# A nanobody against an Elusimicrobiota nucleotidyl transferase domain

A phenylalanine projecting from a helix was the landmark of this binding site. The target was a polymerase nucleotidyl transferase domain-containing protein from unclassified Elusimicrobiota, possibly a single domain of it, and the binder was a nanobody. All structures and binding effects described here were computed, and none was measured.

Target sequence: MSKKEILKTKQIIQKLFLSKNLRLDNIVIYGSSIKKLQNPDSDIDIMVISKDLRNKDIFEKIQLTRGIHRELVRQIKKPIDILYYSDKEWNNNSSLIVNIAKNEGFSLLK

Starting nanobody: EVQLVESGGGLVQTGDSLRLSCAASGSIEGIGNMAWFRQAPGKQRELVARVDTSGRGSYADFAKVRFTISRDTAKQTVYLQMSSLRPEDTAVYYCAVSKLQRAYWGQGTQVTVSS

The predicted pose of the binder on its target:
Amino acid sequence: MSKKEILKTKQIIQKLFLSKNLRLDNIVIYGSSIKKLQNPDSDIDIMVISKDLRNKDIFEKIQLTRGIHRELVRQIKKPIDILYYSDKEWNNNSSLIVNIAKNEGFSLLK
Amino acid sequence: EVQLVESGGGLVQTGDSLRLSCAASGSIEGIGNMAWFRQAPGKQRELVARVDTSGRGSYADFAKVRFTISRDTAKQTVYLQMSSLRPEDTAVYYCAVSKLQRAYWGQGTQVTVSS
């Protein structure tokens, strides 16, 4: 991802979380870029952390975050995968993908 | 891989009832929650109802009174009973199941409610 794409991604997610009245705790870029090889055809992998996703199943998360993936793809014009986790899911470190994002990912928020 | 097939859609009149069905097949071990979403023309896909592995349902506000979600665990089939249908319920209805923290979707069934 270019620096411009990173900034645009952050701005879109921040704006849409605000409009949905959802708190945004972190945005982490990870995934196929973990190997430090940028494949032009590879997806952009994003993990979004919000305390407002506590105790939500996957369908409830999909409903709360609807439209974000579509807007990102529309503006970034690359394949994008997004995973949504609560702060508790992020902090408990029980998921393999969360541990990869913590250890190898790049945070867009501090 | 999980395959999902919806049925029961169609053209009905205001006030009618419909029952939607969705059967899961293929790699059905480990299916968790099941759900119905809908998408009206020009609108975003929205959650209608979901049902957990114990059969407990929860609903969007517009669906609480008029719709009932249920599942048959032996058949891995999810149902949506829709009553007192209104023109604003016109949409493509999609079933979904969760498995291994992923959502799998059917192709959708059209429901059209004429005034």

Numbering runs sequentially along each chain and follows no antibody scheme. A script chose the mutations, all in the nanobody, and each candidate was compared with the parent sequence, meaning the best design up to that point.

## The pocket around Phe59

In the starting model, the target's Phe59 was surrounded by the nanobody's Asn33, Ala35, Phe37, Leu47, Ala96 and Ser98. Nearby, the binder's Arg50 and Glu46 formed salt bridges with the target's Asp57 and Arg66, respectively.

The first candidate, M34L/S98A, changed Met34 in CDR1, which only grazed Phe59, and Ser98 in CDR3, which rested against it. As a result, predicted affinity decreased. Both replacements kept those contacts, although the bridge from Glu46 to Arg66 disappeared. Nothing at the mutated positions clearly explained the decline.

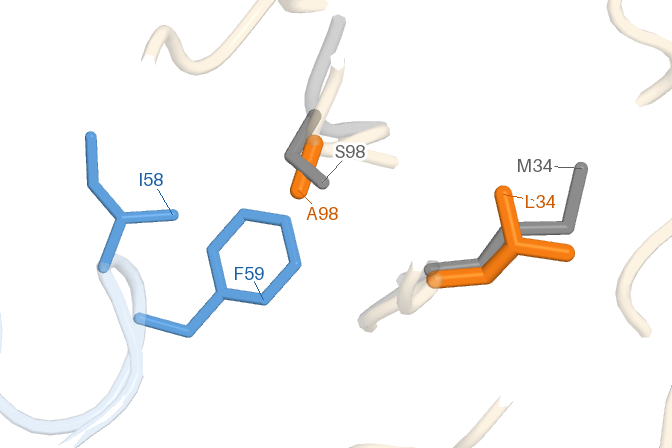
S98A and M34L near the target's Ile58 and Phe59, with old side chains in gray, new ones in orange and target residues in blue. Dashes in these pictures mark polar contacts in a single prediction; the description keeps to bonds found in a majority of the models.

N33S/A35D altered two CDR1 residues lying against Phe59, of which Asn33 also hydrogen-bonded to the target's Asp57. The computed outcome was strongly negative for binding, and no reliable complex emerged. Burying a carboxylate beside an aromatic ring is costly, so Asp35 was a plausible cause, though it was not tested alone.

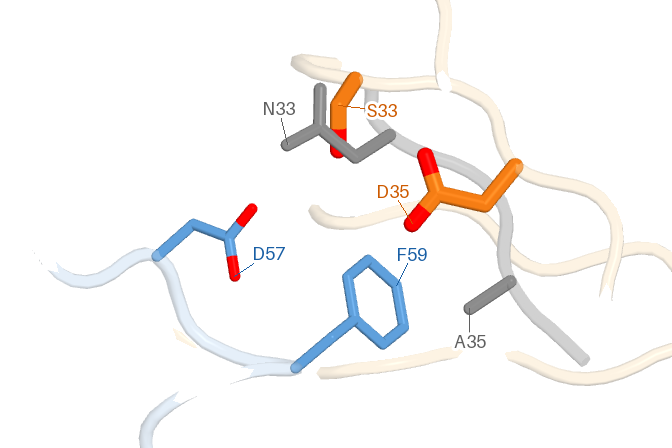
N33S and A35D with the target's Asp57 and Phe59.

A35G/A103Y removed the Ala35 methyl group from beside Phe59 and enlarged CDR3's Ala103, which lightly touched the target's Ile58, Phe59 and Ile62. Modelled binding dropped sharply, leaving the nanobody's placement uncertain. Glycine may have left a gap in the pocket, or tyrosine may have crowded the helix.

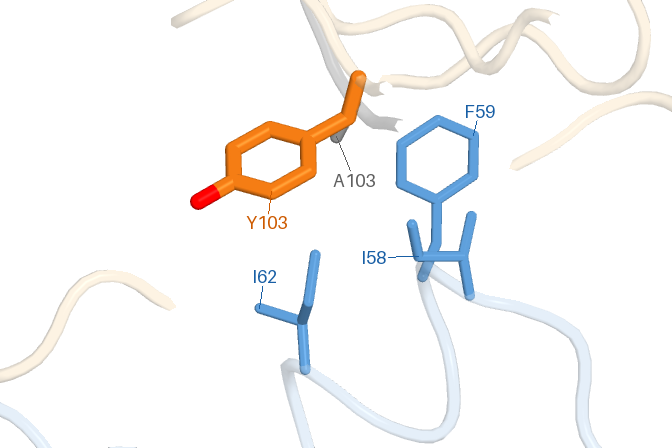
A103Y laid onto the parent's pose, near the target's Ile58, Phe59 and Ile62.

S98Y/A103G put a ring where Ser98 met Phe59 and removed Ala103's light contact with the helix. The complex was predicted to be far looser than the parent's, and had no dependable structure. Position 98 probably lacked room for tyrosine, although glycine could also have made the loop too flexible.

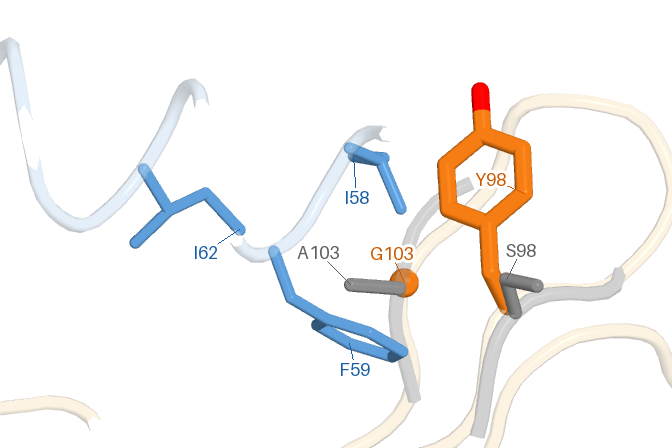
S98Y and A103G laid onto the parent's pose, near the target's Ile58, Phe59 and Ile62.

## CDR3 and the margins of the site

Q101Y replaced a CDR3 glutamine that brushed the target's Ile58 and Tyr85. With this mutation, predicted affinity fell. The tyrosine made only glancing contact with the target's Ile58 and Asn93, so its larger surface apparently found nothing to settle against.

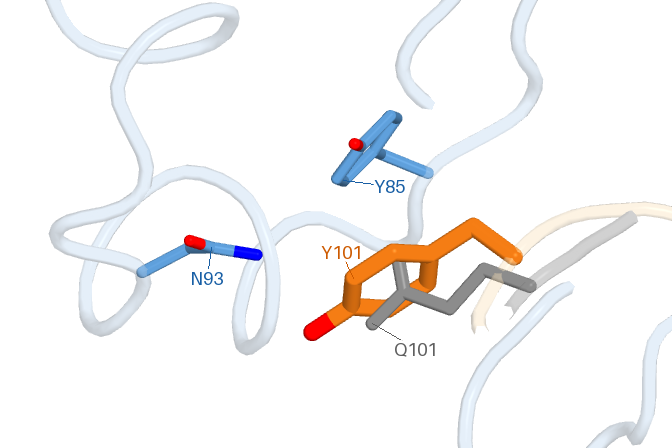
Q101Y with the target's Tyr85 and Asn93.

M34Q/A96Y changed Met34, at the fringe of Phe59, and CDR3's Ala96, directly against it. The calculation was heavily unfavorable for binding and gave no trustworthy pose. Tyrosine may have filled the space that Phe59 needed. Position 34 usually points into a nanobody's core, so a polar glutamine could also have disturbed the fold.

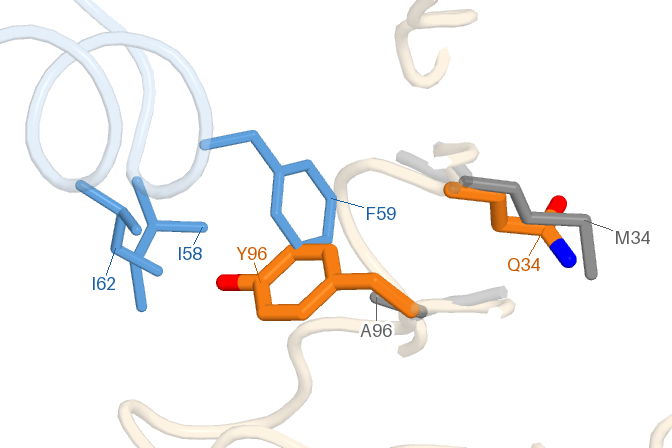
A96Y and M34Q laid onto the parent's pose, near the target's Ile58, Phe59 and Ile62.

V97F/R102I involved two CDR3 residues with marginal contacts, Val97 to Phe59 and Arg102 to the target's Ile58. Binding held roughly steady in the model, and the parent was retained. The new residues were just as peripheral as the old. Glu46 again lost its bridge to Arg66, which suggested that this pairing mattered little.

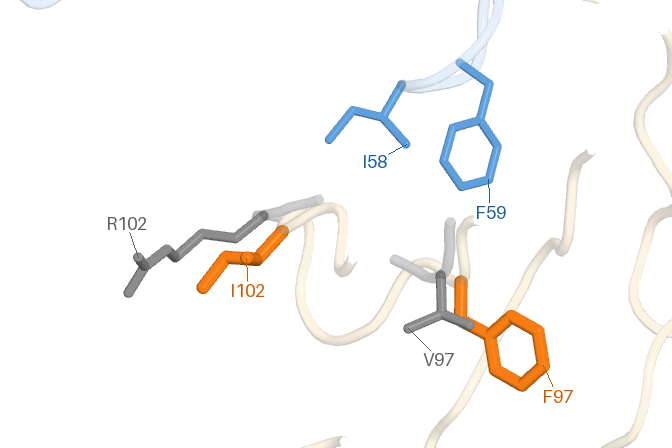
V97F and R102I with the target's Ile58 and Phe59.

I28T/R56T changed Ile28 in CDR1 and Arg56 in CDR2, neither of which was in sustained contact with the target. The modelled complex was about as tight as before. Both threonines also stayed clear of the interface, which probably explained the lack of effect, and the starting sequence remained the parent.

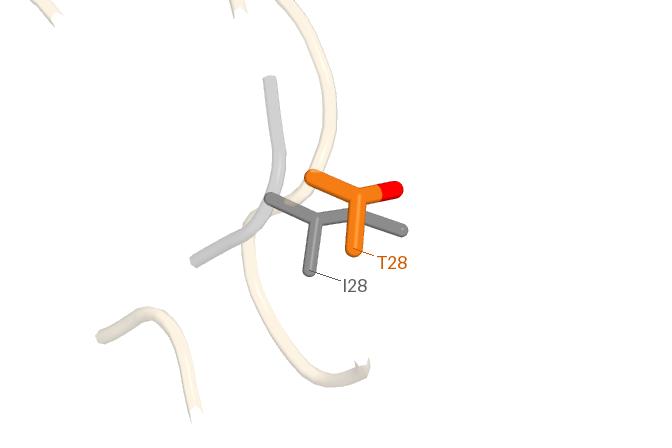
I28T, with no target residue close enough to be drawn.

## The acidic rim at Asp57 and Glu60

R50L replaced the CDR2 arginine that lay against the target's Asp57 and Glu60 and formed a salt bridge with Asp57. Predicted affinity decreased as a result. Leucine retained only the packing on Glu60. The binder's Asn33 drew against Asp57, while its Gln44 and Glu46 lost their contacts with Arg66. An aliphatic side chain presumably offered too little to this acidic surface.

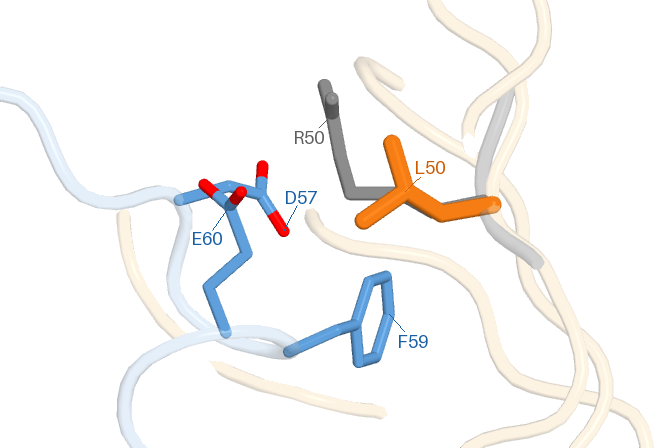
R50L with the target's Asp57, Phe59 and Glu60.

R50Y exchanged the same arginine, with its bridge to Asp57, for an aromatic residue. The computed outcome was positive for binding, and this candidate became the parent. Tyr50 lay across Asp57, Phe59 and Glu60 and hydrogen-bonded to Glu60. It seemed to suit the boundary between pocket and rim, offering a ring to the phenylalanine and a hydroxyl to the carboxylate.

Other contacts shifted too. The binder's Gln44 hydrogen-bonded to Arg66 as the Glu46 bridge lapsed, Leu47 met Glu60, and Arg102 formed a salt bridge with Asp81 on a target strand.

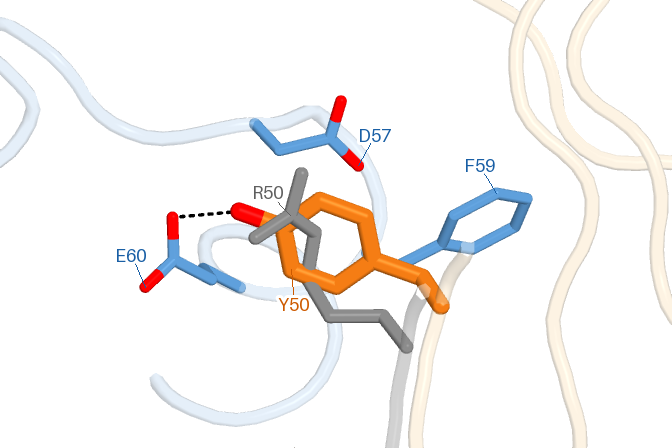
R50Y with the target's Asp57, Phe59 and Glu60.

N33F/R102Y placed rings at Asn33, which bonded to Asp57 beside Phe59, and at Arg102, which now paired with Asp81 and rested on the target's Leu83. Modelled binding fell steeply, and no convincing arrangement was found. Each mutation removed a partner for a target carboxylate, and Phe33 may also have crowded the pocket. Their shares could not be separated.

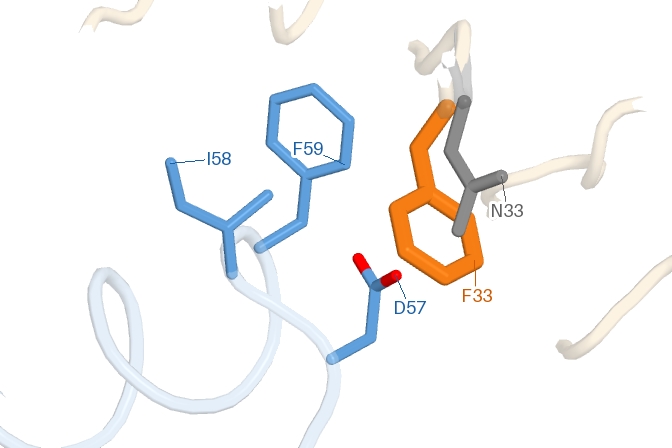
N33F laid onto the parent's pose, near the target's Asp57, Ile58 and Phe59.

## CDR3 between the helix and the strands

S98G/Q101N shortened Ser98, by now against both Ile58 and Phe59, and Gln101, which skimmed the target's Ile58, Leu83 and Tyr85. The complex was predicted to be tighter, and both mutations were carried forward. Gly98 made only faint contact with the helix. Asn101 hydrogen-bonded to the target's Lys61 and the backbone of Tyr84, and packed against Tyr85. The shorter amide apparently fitted these partners better, while glycine may have helped the loop adjust. Neither change was tested separately.

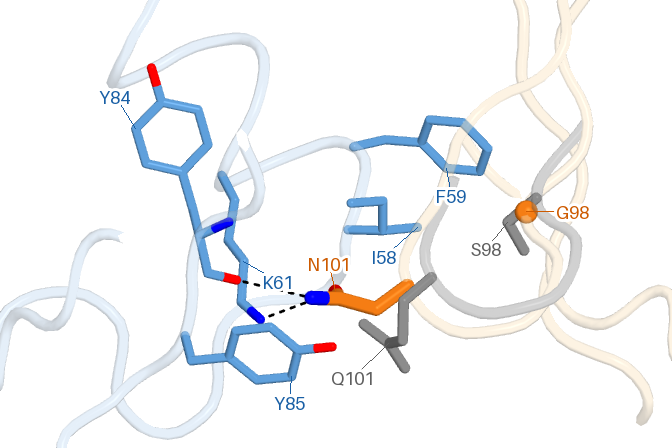
Q101N and S98G with the target's Ile58, Phe59, Lys61, Tyr84 and Tyr85.

Y50I/N101V substituted branched hydrocarbons for Tyr50, bonded to Glu60, and Asn101, bonded to Lys61 and Tyr84. Predicted affinity decreased greatly. Ile50 touched just Phe59, Val101 rested on Leu83, and the binder's Leu47 slipped off Phe59. Nonpolar packing probably could not make up for the hydrogen bonds lost at the two positions.

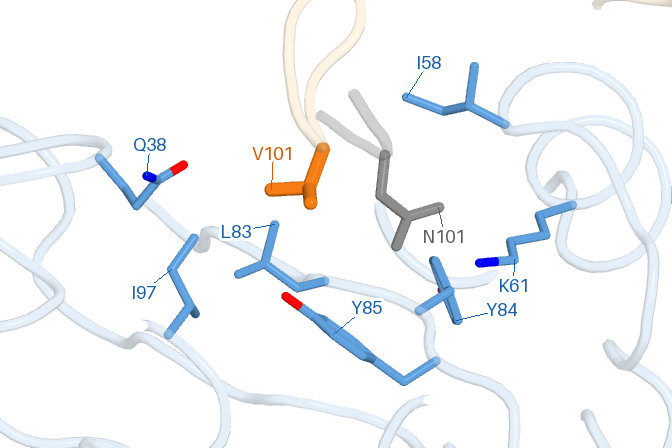
N101V with target residues including Lys61, Leu83, Tyr84 and Tyr85.

A96M lengthened the alanine that sat against Phe59. Relative to the parent, the computed effect on binding was severely negative, with no credible complex. This single mutation echoed the earlier candidate bearing Tyr96. Even a flexible hydrophobic chain seemed too large, suggesting that alanine's value lay in the room it left for the target's ring.

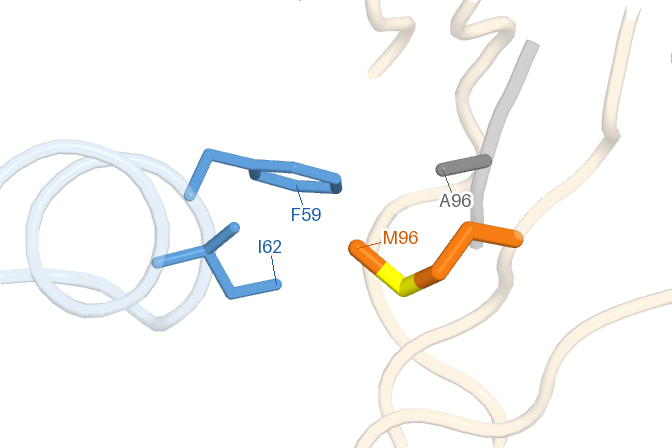
A96M with the target's Phe59 and Ile62.

R102L removed the charge from the arginine that paired with Asp81 and lay on Leu83. Binding dropped in the model. Leucine preserved the Leu83 contact but could not form the salt bridge. The neighboring Asn101 also gave up its hydrogen bonds to Lys61 and Tyr84, gaining one to Tyr85. Arginine therefore seemed to help hold this stretch of CDR3 in place.

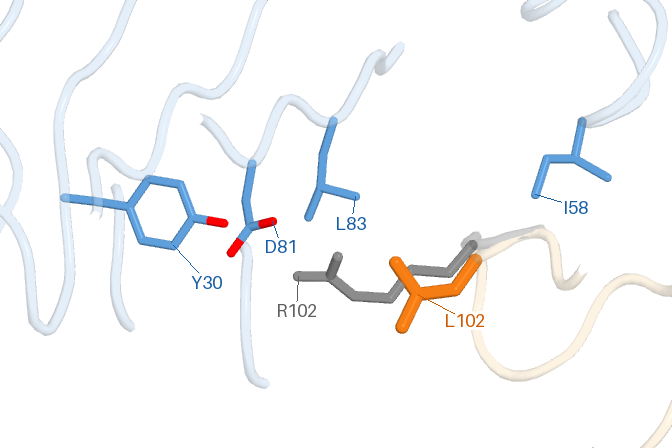
R102L with the target's Tyr30, Ile58, Asp81 and Leu83.

V97L/R102V changed Val97, still at the edge of Phe59, along with the same Asp81-bound arginine. The predicted complex was looser than the parent's. Leu97 remained peripheral, and Val102 scarcely reached Ile58 and Leu83. Loss of the salt bridge was the likely cause, which would also explain why V97F/R102I had been neutral before that bridge existed.

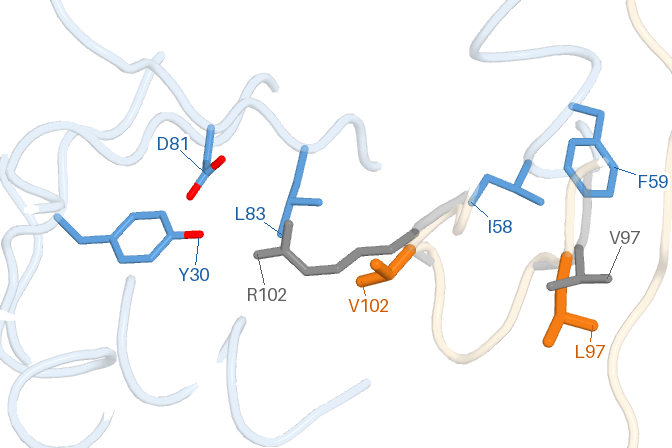
R102V and V97L with the target's Tyr30, Ile58, Phe59, Asp81 and Leu83.

G98I/N101M added bulk at Gly98, close to Ile58 and Phe59, and removed the Asn101 amide that bonded to Lys61 and Tyr84. Predicted affinity fell drastically, and the binding geometry could not be established. Crowding at position 98, lost hydrogen bonds at 101, or both could have been responsible.

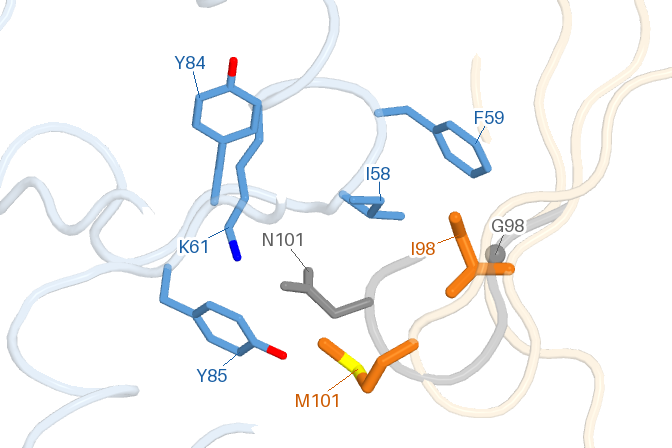
N101M and G98I laid onto the parent's pose, near the target's Ile58, Phe59, Lys61, Tyr84 and Tyr85.

## The flanks of the helix

N33S/A103P changed Asn33, which bonded to Asp57 and packed on both it and Phe59, and Ala103, which grazed Phe59 and Ile62. The computed outcome favored binding, and both mutations were kept. Ser33 preserved the hydrogen bond and the Phe59 contact, while Pro103 settled against Ile58 and Ile62. Proline's compact ring may have added hydrophobic contact and stiffened CDR3, though its effect was not isolated. Serine's acceptance here also pointed to Asp35 as the problem in N33S/A35D.

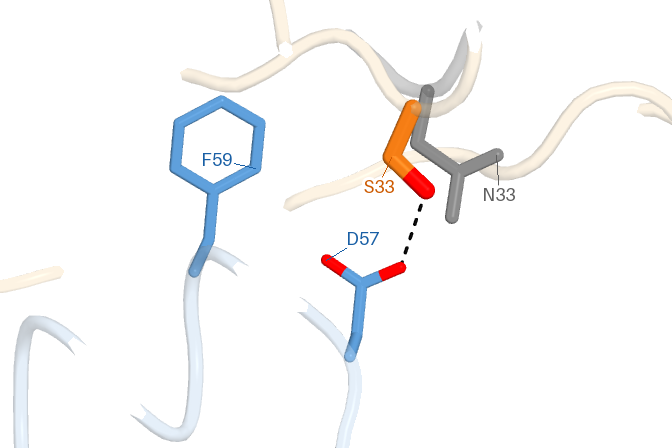
N33S with the target's Asp57 and Phe59.

## The assembled interface

The best design carried N33S/R50Y/S98G/Q101N/A103P. It was predicted to bind far better than the starting nanobody, and its interface was modelled with confidence.

Final nanobody: EVQLVESGGGLVQTGDSLRLSCAASGSIEGIGSMAWFRQAPGKQRELVAYVDTSGRGSYADFAKVRFTISRDTAKQTVYLQMSSLRPEDTAVYYCAVGKLNRPYWGQGTQVTVSS

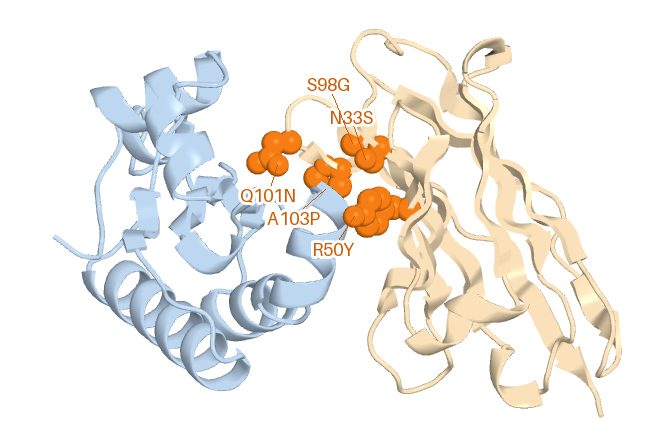
The whole final complex, with the target in pale blue, the binder in pale orange and side chains that differ from the start as orange spheres.

The predictions favored a roomy pocket for the target's Phe59, lined by small binder residues: alanine at 35 and 96 and glycine at 98. The framework's Phe37, Leu47 and Trp105, together with Pro103, supplied hydrophobic cover for the helix from Ile58 to Gln63, although those framework residues were never varied.

Around the pocket, the models preferred well-placed polar groups. These were a small hydrogen-bond donor at 33 for Asp57, tyrosine at 50 for Phe59 and Glu60, asparagine at 101 for Lys61 and the Tyr84 backbone, and arginine at 102 for Asp81. The changes to avoid, on these predictions, were bulk at 96 or 98, charge at 35, and purely hydrophobic replacements at 33, 50, 101 or 102 once their polar contacts were in place.